# Optimizing a minibinder against a DUF1858 domain-containing protein

The target is a DUF1858 domain-containing protein from Archaeoglobus, possibly only one domain of it.

Target sequence: MVAISDLRGLSLPEALGGIVEAIENVEVGEQVQFVLDSDADVEAITTHLSEYAECSAEKGDRFILLKVTKRAEFKADEEEEFRIDENTNVGRLIERYPEATEILASYGFTPLRNPVLRKTLAKTITLGRAKMLKKLSDEEFEEMLRKLRELRG

Starting minibinder, the first "current lead": SIEEAIREIDRLLRYLRGMNFKKAKKQLKKVKKLVKGLTKELSPDMIDGISLMLQNGIYIIEDEPDPIKIYLKVKKIAKMVKNILKASQ

Computed backbone of the complex, before any changes:
């Protein structure tokens, strides 16, 4: 099934946002089509999307038809060995090791004791971002990492 | 009020849809200020947690080079905060 959306009259950022929103919810390999102004900066749109989608453009008489085929999901690959470092997602860490909650709370992340925030805030941050948000020193951060790594055994 | 914060999050979502990150960043700061004022409606931990989420959104706008990643990550934050606020009414 091929959906066609009209993005004429939009600025480049607005058109890009519309395209991303539309392909966010389709499966890899599916195509969505868009009508753009004849003077749209298709090259810029295509460049921004290159990691996520393949684009082809067909010039019509007074418009451009942009065909966008989704080639990758918008989320990270989770098949790697679980590591505890600055790139570790806090939500995944707590899911794997629930005891991490109290360790993180002892370094100032007391909101994680609230189950609602544990299910929301934690999903949005990495340990490195957590360091920035609470302004932990390098020494405090390394100590926290050591405690968290002990949870692995 | 919680209703005012929700309305300002809806404005944030509109700026994100247009990928207007300059205005989105200003809007994140505005929502953060409103949330910090909700001391009668929200617990201190909830205010702190929501404020941390909003501050993370600000950092993402400042340091993420890929505008699509900015849009997706900050939109997720905005929707999560909105849902928390709606549940607190």
């Amino acid at each position: 099934m091929v959906a066609i959306s009209d993005l004429r009259g939009l600025s480049l950022p607005e058109a890009l946002g519309g395209i991303v929103e539309a392909i966010e919810n389709v499966e890899v390999g599916e195509q969505v089509q868009f009508v753009l102004d004849s003077d749209a900066d298709v090259e810029a749109i295509t460049t921004h999307l290159s990691e996520y989608a393949e684009c082809s453009a067909e010039k019509g008489d007074r418009f451009i038809l942009l065909k966008v085929t989704k080639r990758a999901e918008f989320k990270a690959d989770e098949e790697e060995e679980f590591r505890i470092d600055e790139n570790t997602n806090v939500g995944r860490l707590i899911e794997r090791y629930p005891e991490a909650t109290e360790i993180l709370a002892s370094y100032g992340f007391t909101p994680l004791r609230n189950p609602v925030l544990r299910k929301t805030l934690a999903k949005t941050i990495t340990l490195g971002r957590a360091k920035m948000l609470k302004k932990l020193s390098d020494e405090e951060f390394e100590e926290m990492l050591r405690k968290l790594r002990e949870l692995r055994g | 009020s919680i209703e005012e914060a929700i309305r300002e999050i809806d404005r944030l979502l509109r700026y994100l849809r247009g990928m207007n990150f300059k205005k989105a960043k200003k809007q994140l700061k505005k929502v953060k200020k409103l949330v910090k004022g909700l001391t009668k409606e929200l617990s201190p931990d909830m205010i702190d947690g929501i404020s941390l989420m909003l501050q993370n959104g600000i950092y993402i706008i400042e340091d993420e080079p890929d505008p699509i990643k900015i849009y997706l990550k900050v939109k997720k934050i905005a929707k999560m905060v909105k849902n928390i606020l709606k549940a607190s009414q």

The structures, and every gain or loss in binding described here, came from computation, not from experiment.

1. The first variant combined N56→V, in helix 3 of the binder, with Y71→H, in helix 4. The pair was predicted to be deleterious, so the current lead was unchanged. N56 had hydrogen-bonded to the target's R129 and to the backbone of its T124, while also touching I125 and R129. V56 rested against T124 and L133 instead. Y71 had covered the target's V20, and H71 made only light contact around it. Valine's side chain cannot hydrogen-bond, which probably hurt, but the two substitutions were not separated here.

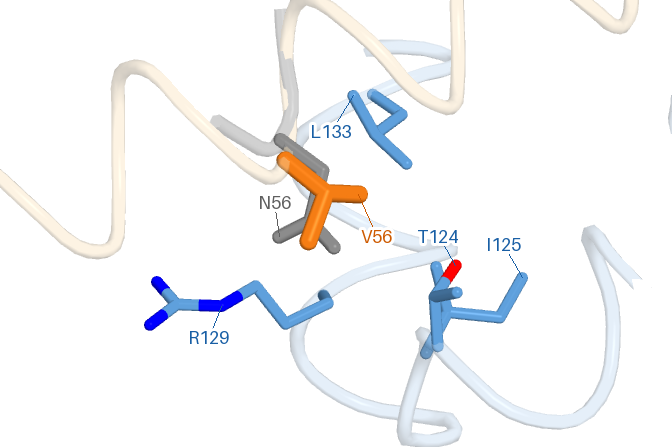
Close-up of N56→V, with the old side chain in gray, the new one in orange and the target's T124, I125, R129 and L133 in blue. The close-ups each come from a single predicted structure, whose polar contacts are dashed; some don't hold up in repeat predictions, and the text doesn't count them.

2. The next variant carried D63→S, near the end of helix 3. It was predicted to bind more weakly, and the current lead stayed in place. D63 had formed a salt bridge with the target's R129, pairing a negative charge with a positive one. S63 came only lightly near that arginine. Serine is polar but uncharged, so the loss of this charge pairing is the likely reason.

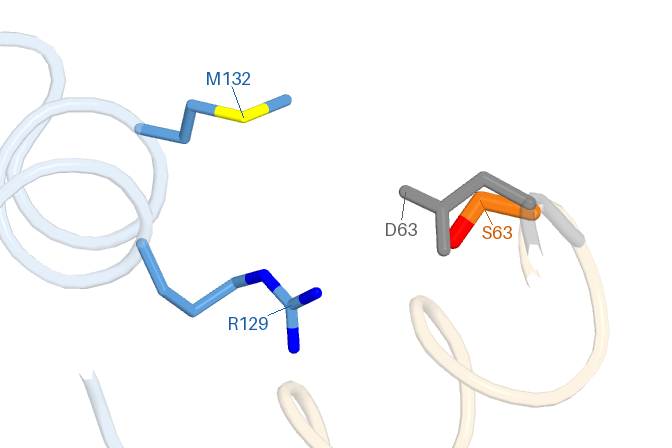
Close-up of D63→S beside the target's R129 and M132.

3. Two substitutions came next: I60→T in helix 3 and I68→V in helix 4. Together they were predicted to be beneficial, and both were carried forward into a new current lead. Residue 60 touched the target's R129 only lightly before and after. V68 kept I68's contacts with the target's L16, V20, H48 and Y52 but gave up L49 and F74. Nearby, Y71 gained contact with the target's E21, and L72 exchanged F74 for V20 and Y52. These shifts do not show which substitution helped, or why.

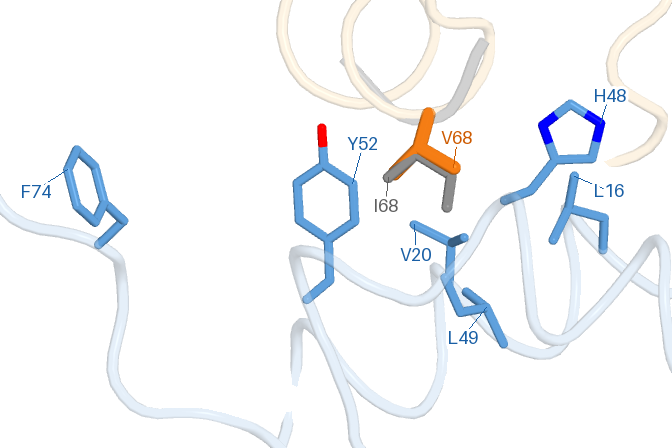
Close-up of I68→V among the target's L16, V20, H48, L49, Y52 and F74.

4. In this variant N56→M was made alone. It was predicted to be strongly damaging, and the current lead stood. N56 had again bonded to R129 and to the backbone of T124, and had touched I125, R129 and L133. M56 kept only the contacts with R129 and L133. Elsewhere, L52 lost the target's F109 and K134, and M80 lost T124. Methionine is large enough to reach the surface but offers no hydrogen bond like asparagine's, so polarity seems to matter here, as the N56→V result also hinted.

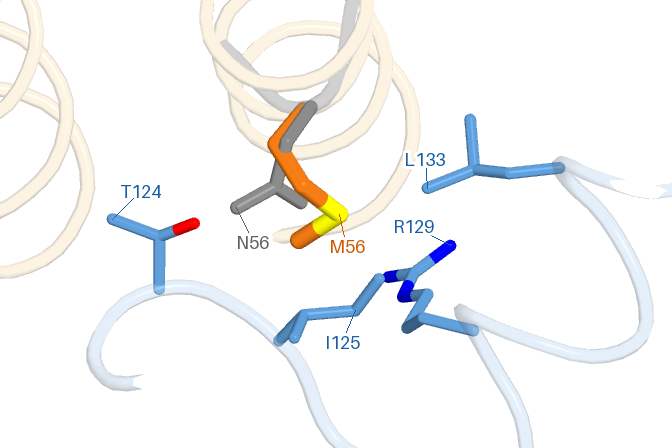
Close-up of N56→M facing the target's T124, I125, R129 and L133.

5. G57→A, one residue further along helix 3, was predicted to be advantageous, and A57 became part of the current lead. Neither glycine nor alanine made a lasting contact with the target, so the contacts do not explain the gain. One possible inference is that it came from within the binder, since alanine generally suits a helix better than glycine does.

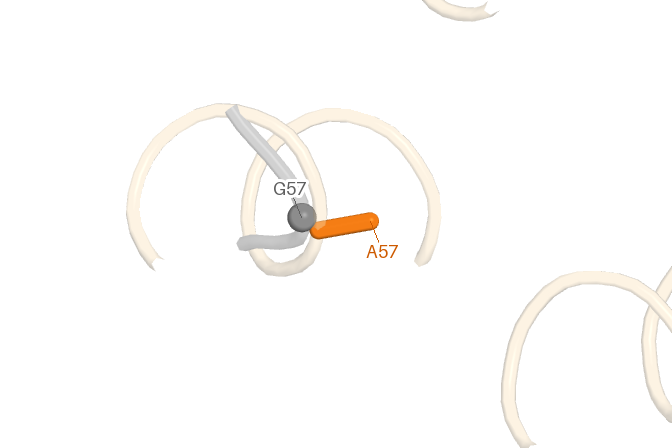
Close-up of G57→A, where no target residue lies close enough to be drawn.

6. R17→K in helix 1 was paired with V68→I, which restored the starting residue in helix 4. The pair was predicted to be neutral, and the current lead was kept. K17 preserved both the contact and the salt bridge that R17 had made with the target's E21, as might be expected when one positive charge replaces another. I68 regained L49 and lost L16, while still touching V20, H48 and Y52. Position 68 therefore appeared to accept either of these greasy side chains, although the two substitutions were tested together.

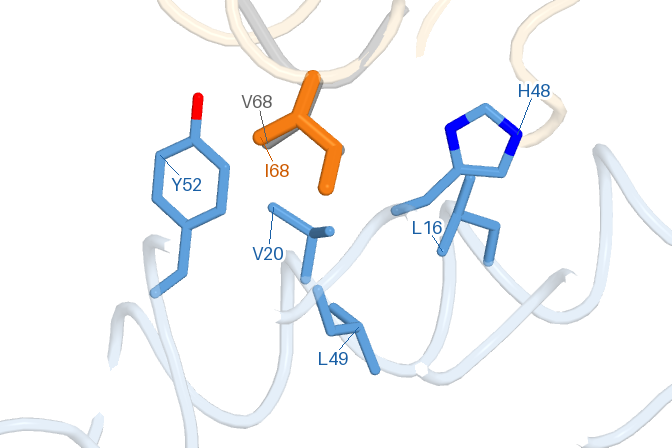
Close-up of V68→I near the target's L16, V20, H48, L49 and Y52.

7. L52→Y and N56→G, both in helix 3, were combined. The modelled interface deteriorated sharply, and the current lead did not change. L52 had sat against the target's F109, L121, L133 and K134. Y52 of the binder lost F109, touched P111 and hydrogen-bonded to K134. At 56, all of asparagine's side-chain contacts vanished, leaving a hydrogen bond from the binder's own backbone to R129. D48 also lost P111 and its salt bridge with K134, and M80 lost T124. Glycine has no side chain to replace asparagine's bonds, a probable part of the damage, but the share due to L52→Y is unknown.

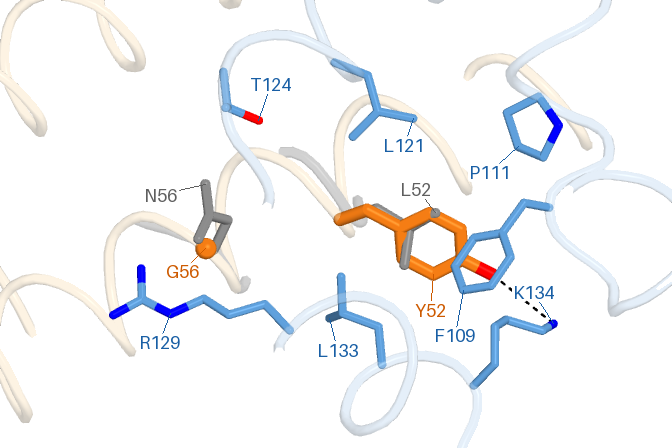
Close-up of L52→Y and N56→G with the target's F109, P111, L121, T124, R129, L133 and K134.

8. L72→W in helix 4 was tested by itself and was predicted to be damaging, leaving the current lead as it was. W72 kept the leucine's contacts with the target's V20, E24 and Y52 and even added F74. The contact list alone therefore does not explain the loss. Tryptophan is much bulkier than leucine, so it may have fitted poorly despite touching more of the target.

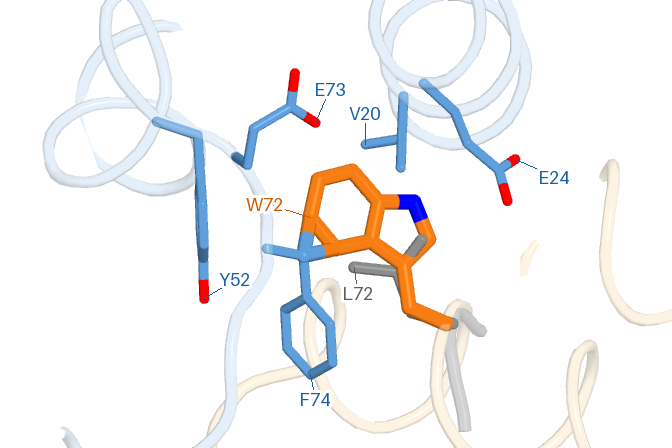
Close-up of L72→W near the target's V20, E24, Y52, E73 and F74.

9. I50→L in helix 3 was joined by Y71→W in helix 4. This variant was predicted to bind more tightly, and both substitutions entered the current lead. Residue 50 had at most a light contact with the target's L117, and L50 had none that lasted. The visible change was at 71, where tyrosine's contact with V20 gave way to tryptophan's contacts with P13, E14 and G17. N56 gained a hydrogen bond to T124 and contact with L133, and K73 gained a bond to the backbone of T124. On the other side, D66 lost its bond to the target's Y52, and L72 lost E24. Tryptophan's larger aromatic surface may have helped, but I50→L was not tested separately.

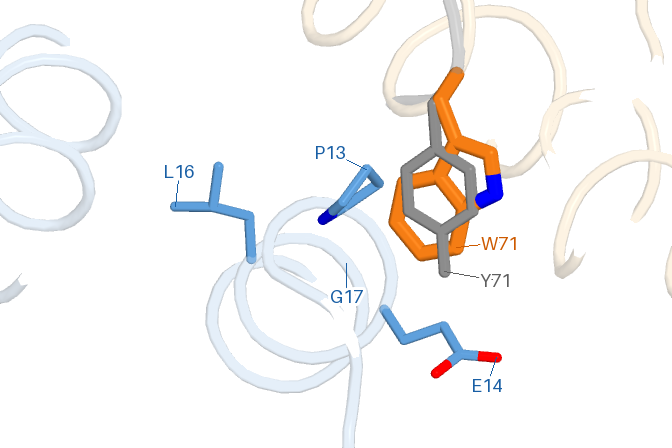
Close-up of Y71→W against the target's P13, E14, L16 and G17, with the old binder laid onto the new pose.

10. L72→W returned, now with K79→R, also in helix 4. The pair was predicted to be deleterious, and the current lead remained. L72 had only grazed the target's L16, G17 and V20, whereas W72 pressed on E24, F74 and K75. K79's salt bridge with E21 became one from R79 to E24, so a charge pairing survived. R17, M19 and V68 gained contacts with E21, V20 and F74 respectively, but K73 lost its bond to T124's backbone. As in the earlier test of W72, more contact did not mean better predicted binding, and tryptophan's bulk is again a plausible cause.

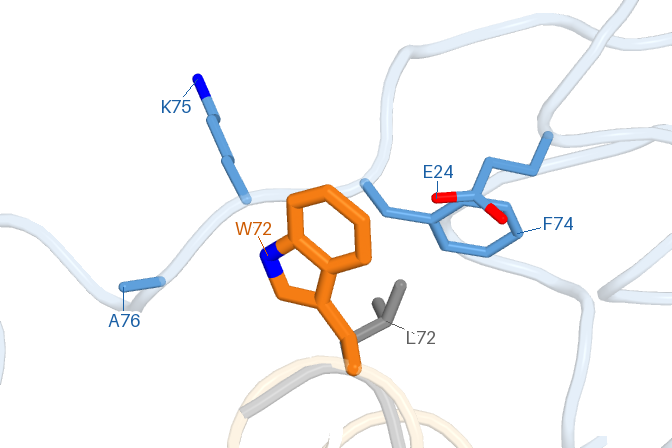
Close-up of L72→W near the target's E24, F74, K75 and A76, with the old binder laid onto the new pose.

11. R17→K and L72→A were combined and predicted to be strongly damaging, so neither was kept. K17 touched the target's E21, where R17 had only brushed E14. A72 had just faint contact with F74 and A76. Nearby, V68 gained F74, while W71 gained E24 and a hydrogen bond to E21. Alanine may simply be too small at 72, although the pairing leaves that unproven.

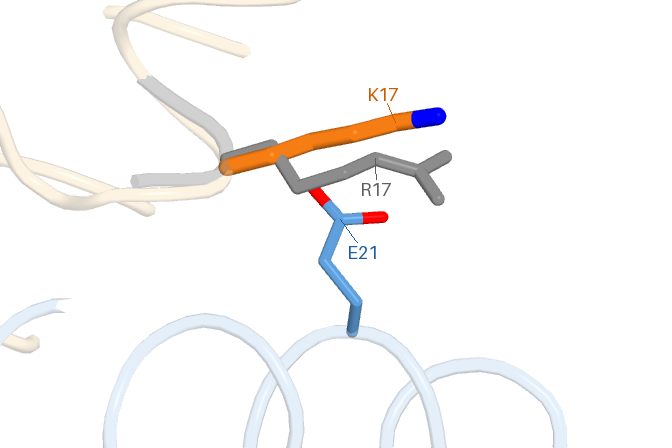
Close-up of R17→K beside the target's E21, with the old binder laid onto the new pose.

12. G49→Y in helix 3 was predicted to be highly deleterious, and the current lead was retained. G49 had lain lightly against the target's P111, L117 and L121. With tyrosine, the model could not place the complex reliably, so its new contacts should not be interpreted. A large side chain where glycine had sat so near the target probably had too little room.

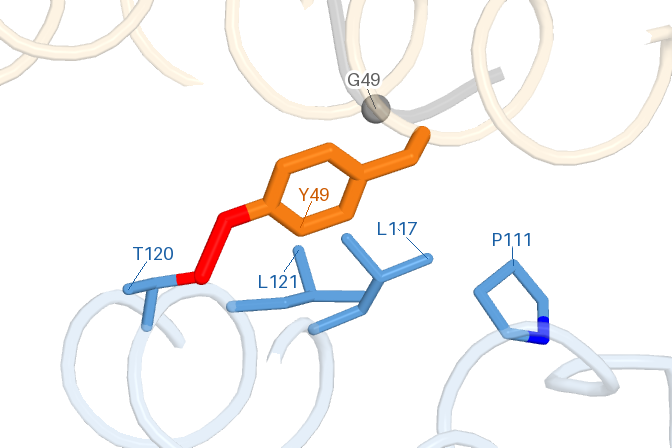
Close-up of G49→Y near the target's P111, L117, T120 and L121.

13. R17→E in helix 1 and I84→L in helix 4 were made together. The variant was predicted to bind more weakly, and the current lead held. E17 lost even the faint contact with the target's E14. I84's firm hold on V116 and T120 loosened to light contacts with those residues and L117. D45 also lost T110, and K73 lost its bond to T124's backbone. Leucine's different shape may suit this spot less well than isoleucine's, but the charge reversal at 17 could equally have contributed.

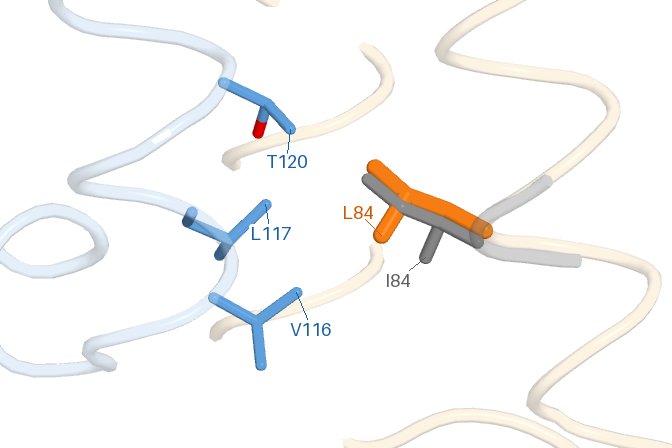
Close-up of I84→L with the target's V116, L117 and T120.

14. T60→I restored the starting residue in helix 3. It was predicted to be tolerated, with essentially no change, and the current lead was not replaced. Both side chains only skimmed the target's R129. N56 lost its bond to T124's side chain and its contact with L133, and K73 lost its bond to T124's backbone, yet the prediction hardly moved. Residue 60 seems too marginal to the interface for its polarity to matter much.

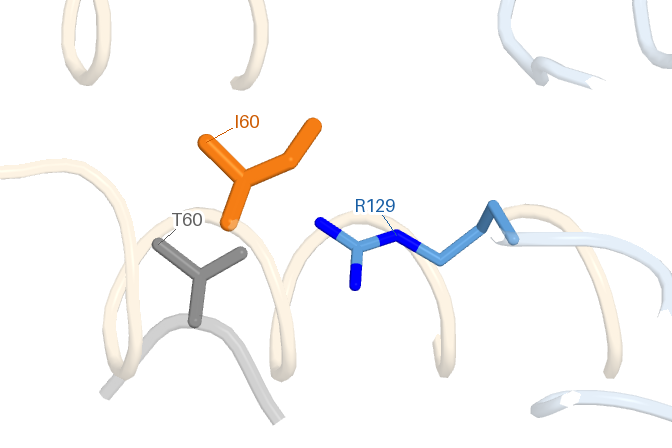
Close-up of T60→I near the target's R129.

15. N56→S in helix 3 was combined with V68→D in helix 4. The modelled interface deteriorated, and the current lead stood. N56's hydrogen bonds to T124 and R129 disappeared, and S56 only skimmed T124, I125, R129 and L133. V68 had rested on the target's H48, but D68 kept no lasting contact. M19 also lost P13, and K73 lost T124's backbone. Serine is polar but shorter than asparagine, so reach may matter at 56. The effect of D68 cannot be separated.

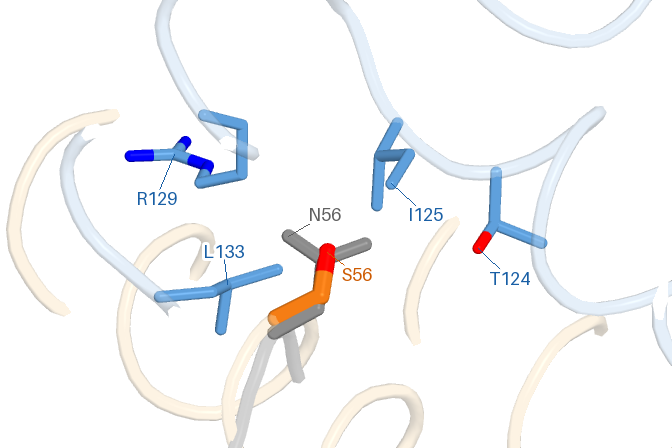
Close-up of N56→S near the target's T124, I125, R129 and L133.

The overall best design was the lead formed by I50→L and Y71→W, which also carried I60→T, I68→V and G57→A. It was predicted to bind much more tightly than the starting design.

Final sequence: SIEEAIREIDRLLRYLRGMNFKKAKKQLKKVKKLVKGLTKELSPDMIDGLSLMLQNAIYTIEDEPDPVKIWLKVKKIAKMVKNILKASQ

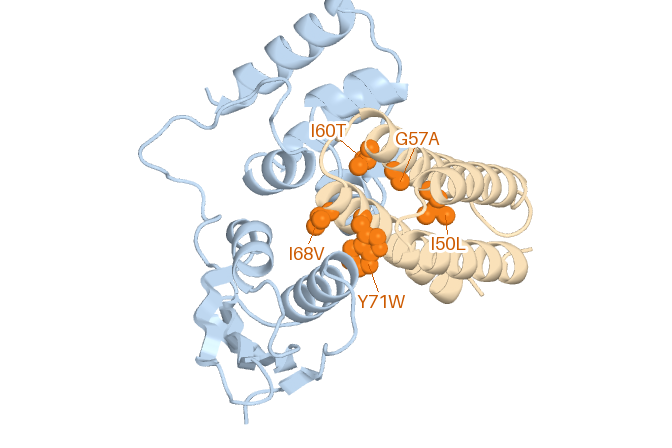
The whole final complex, with the target in pale blue, the binder in pale orange and the side chains that differ from the start shown as orange spheres.

**What this target wants from a binder**

The predictions favor a binder whose helices 3 and 4 carry most of the interface. In helix 3, asparagine at 56 is the clearest requirement: valine, methionine, glycine and serine all accompanied losses, and methionine did so alone. An acidic residue at 63 is favored to pair with the target's R129. Position 49 should stay small. Leucine at 52 is the safer choice, though tyrosine was tried only alongside N56→G.

In helix 4, the predictions favor a broad aromatic side chain at 71, a modest greasy one at 68 and leucine at 72, where tryptophan looked too large and alanine perhaps too small. Isoleucine at 84 and a positive charge at 79 also look sensible, but their variants were paired with others. At 17, lysine can stand in for arginine, while glutamate is best avoided near the target's acidic E14 and E21.

D45, M46, D48, M53 and Y59 also meet the target in the final model but were never varied, so their importance remains open. Finally, the gain from A57 and the losses with W72 show that counting contacts is not enough to predict an outcome.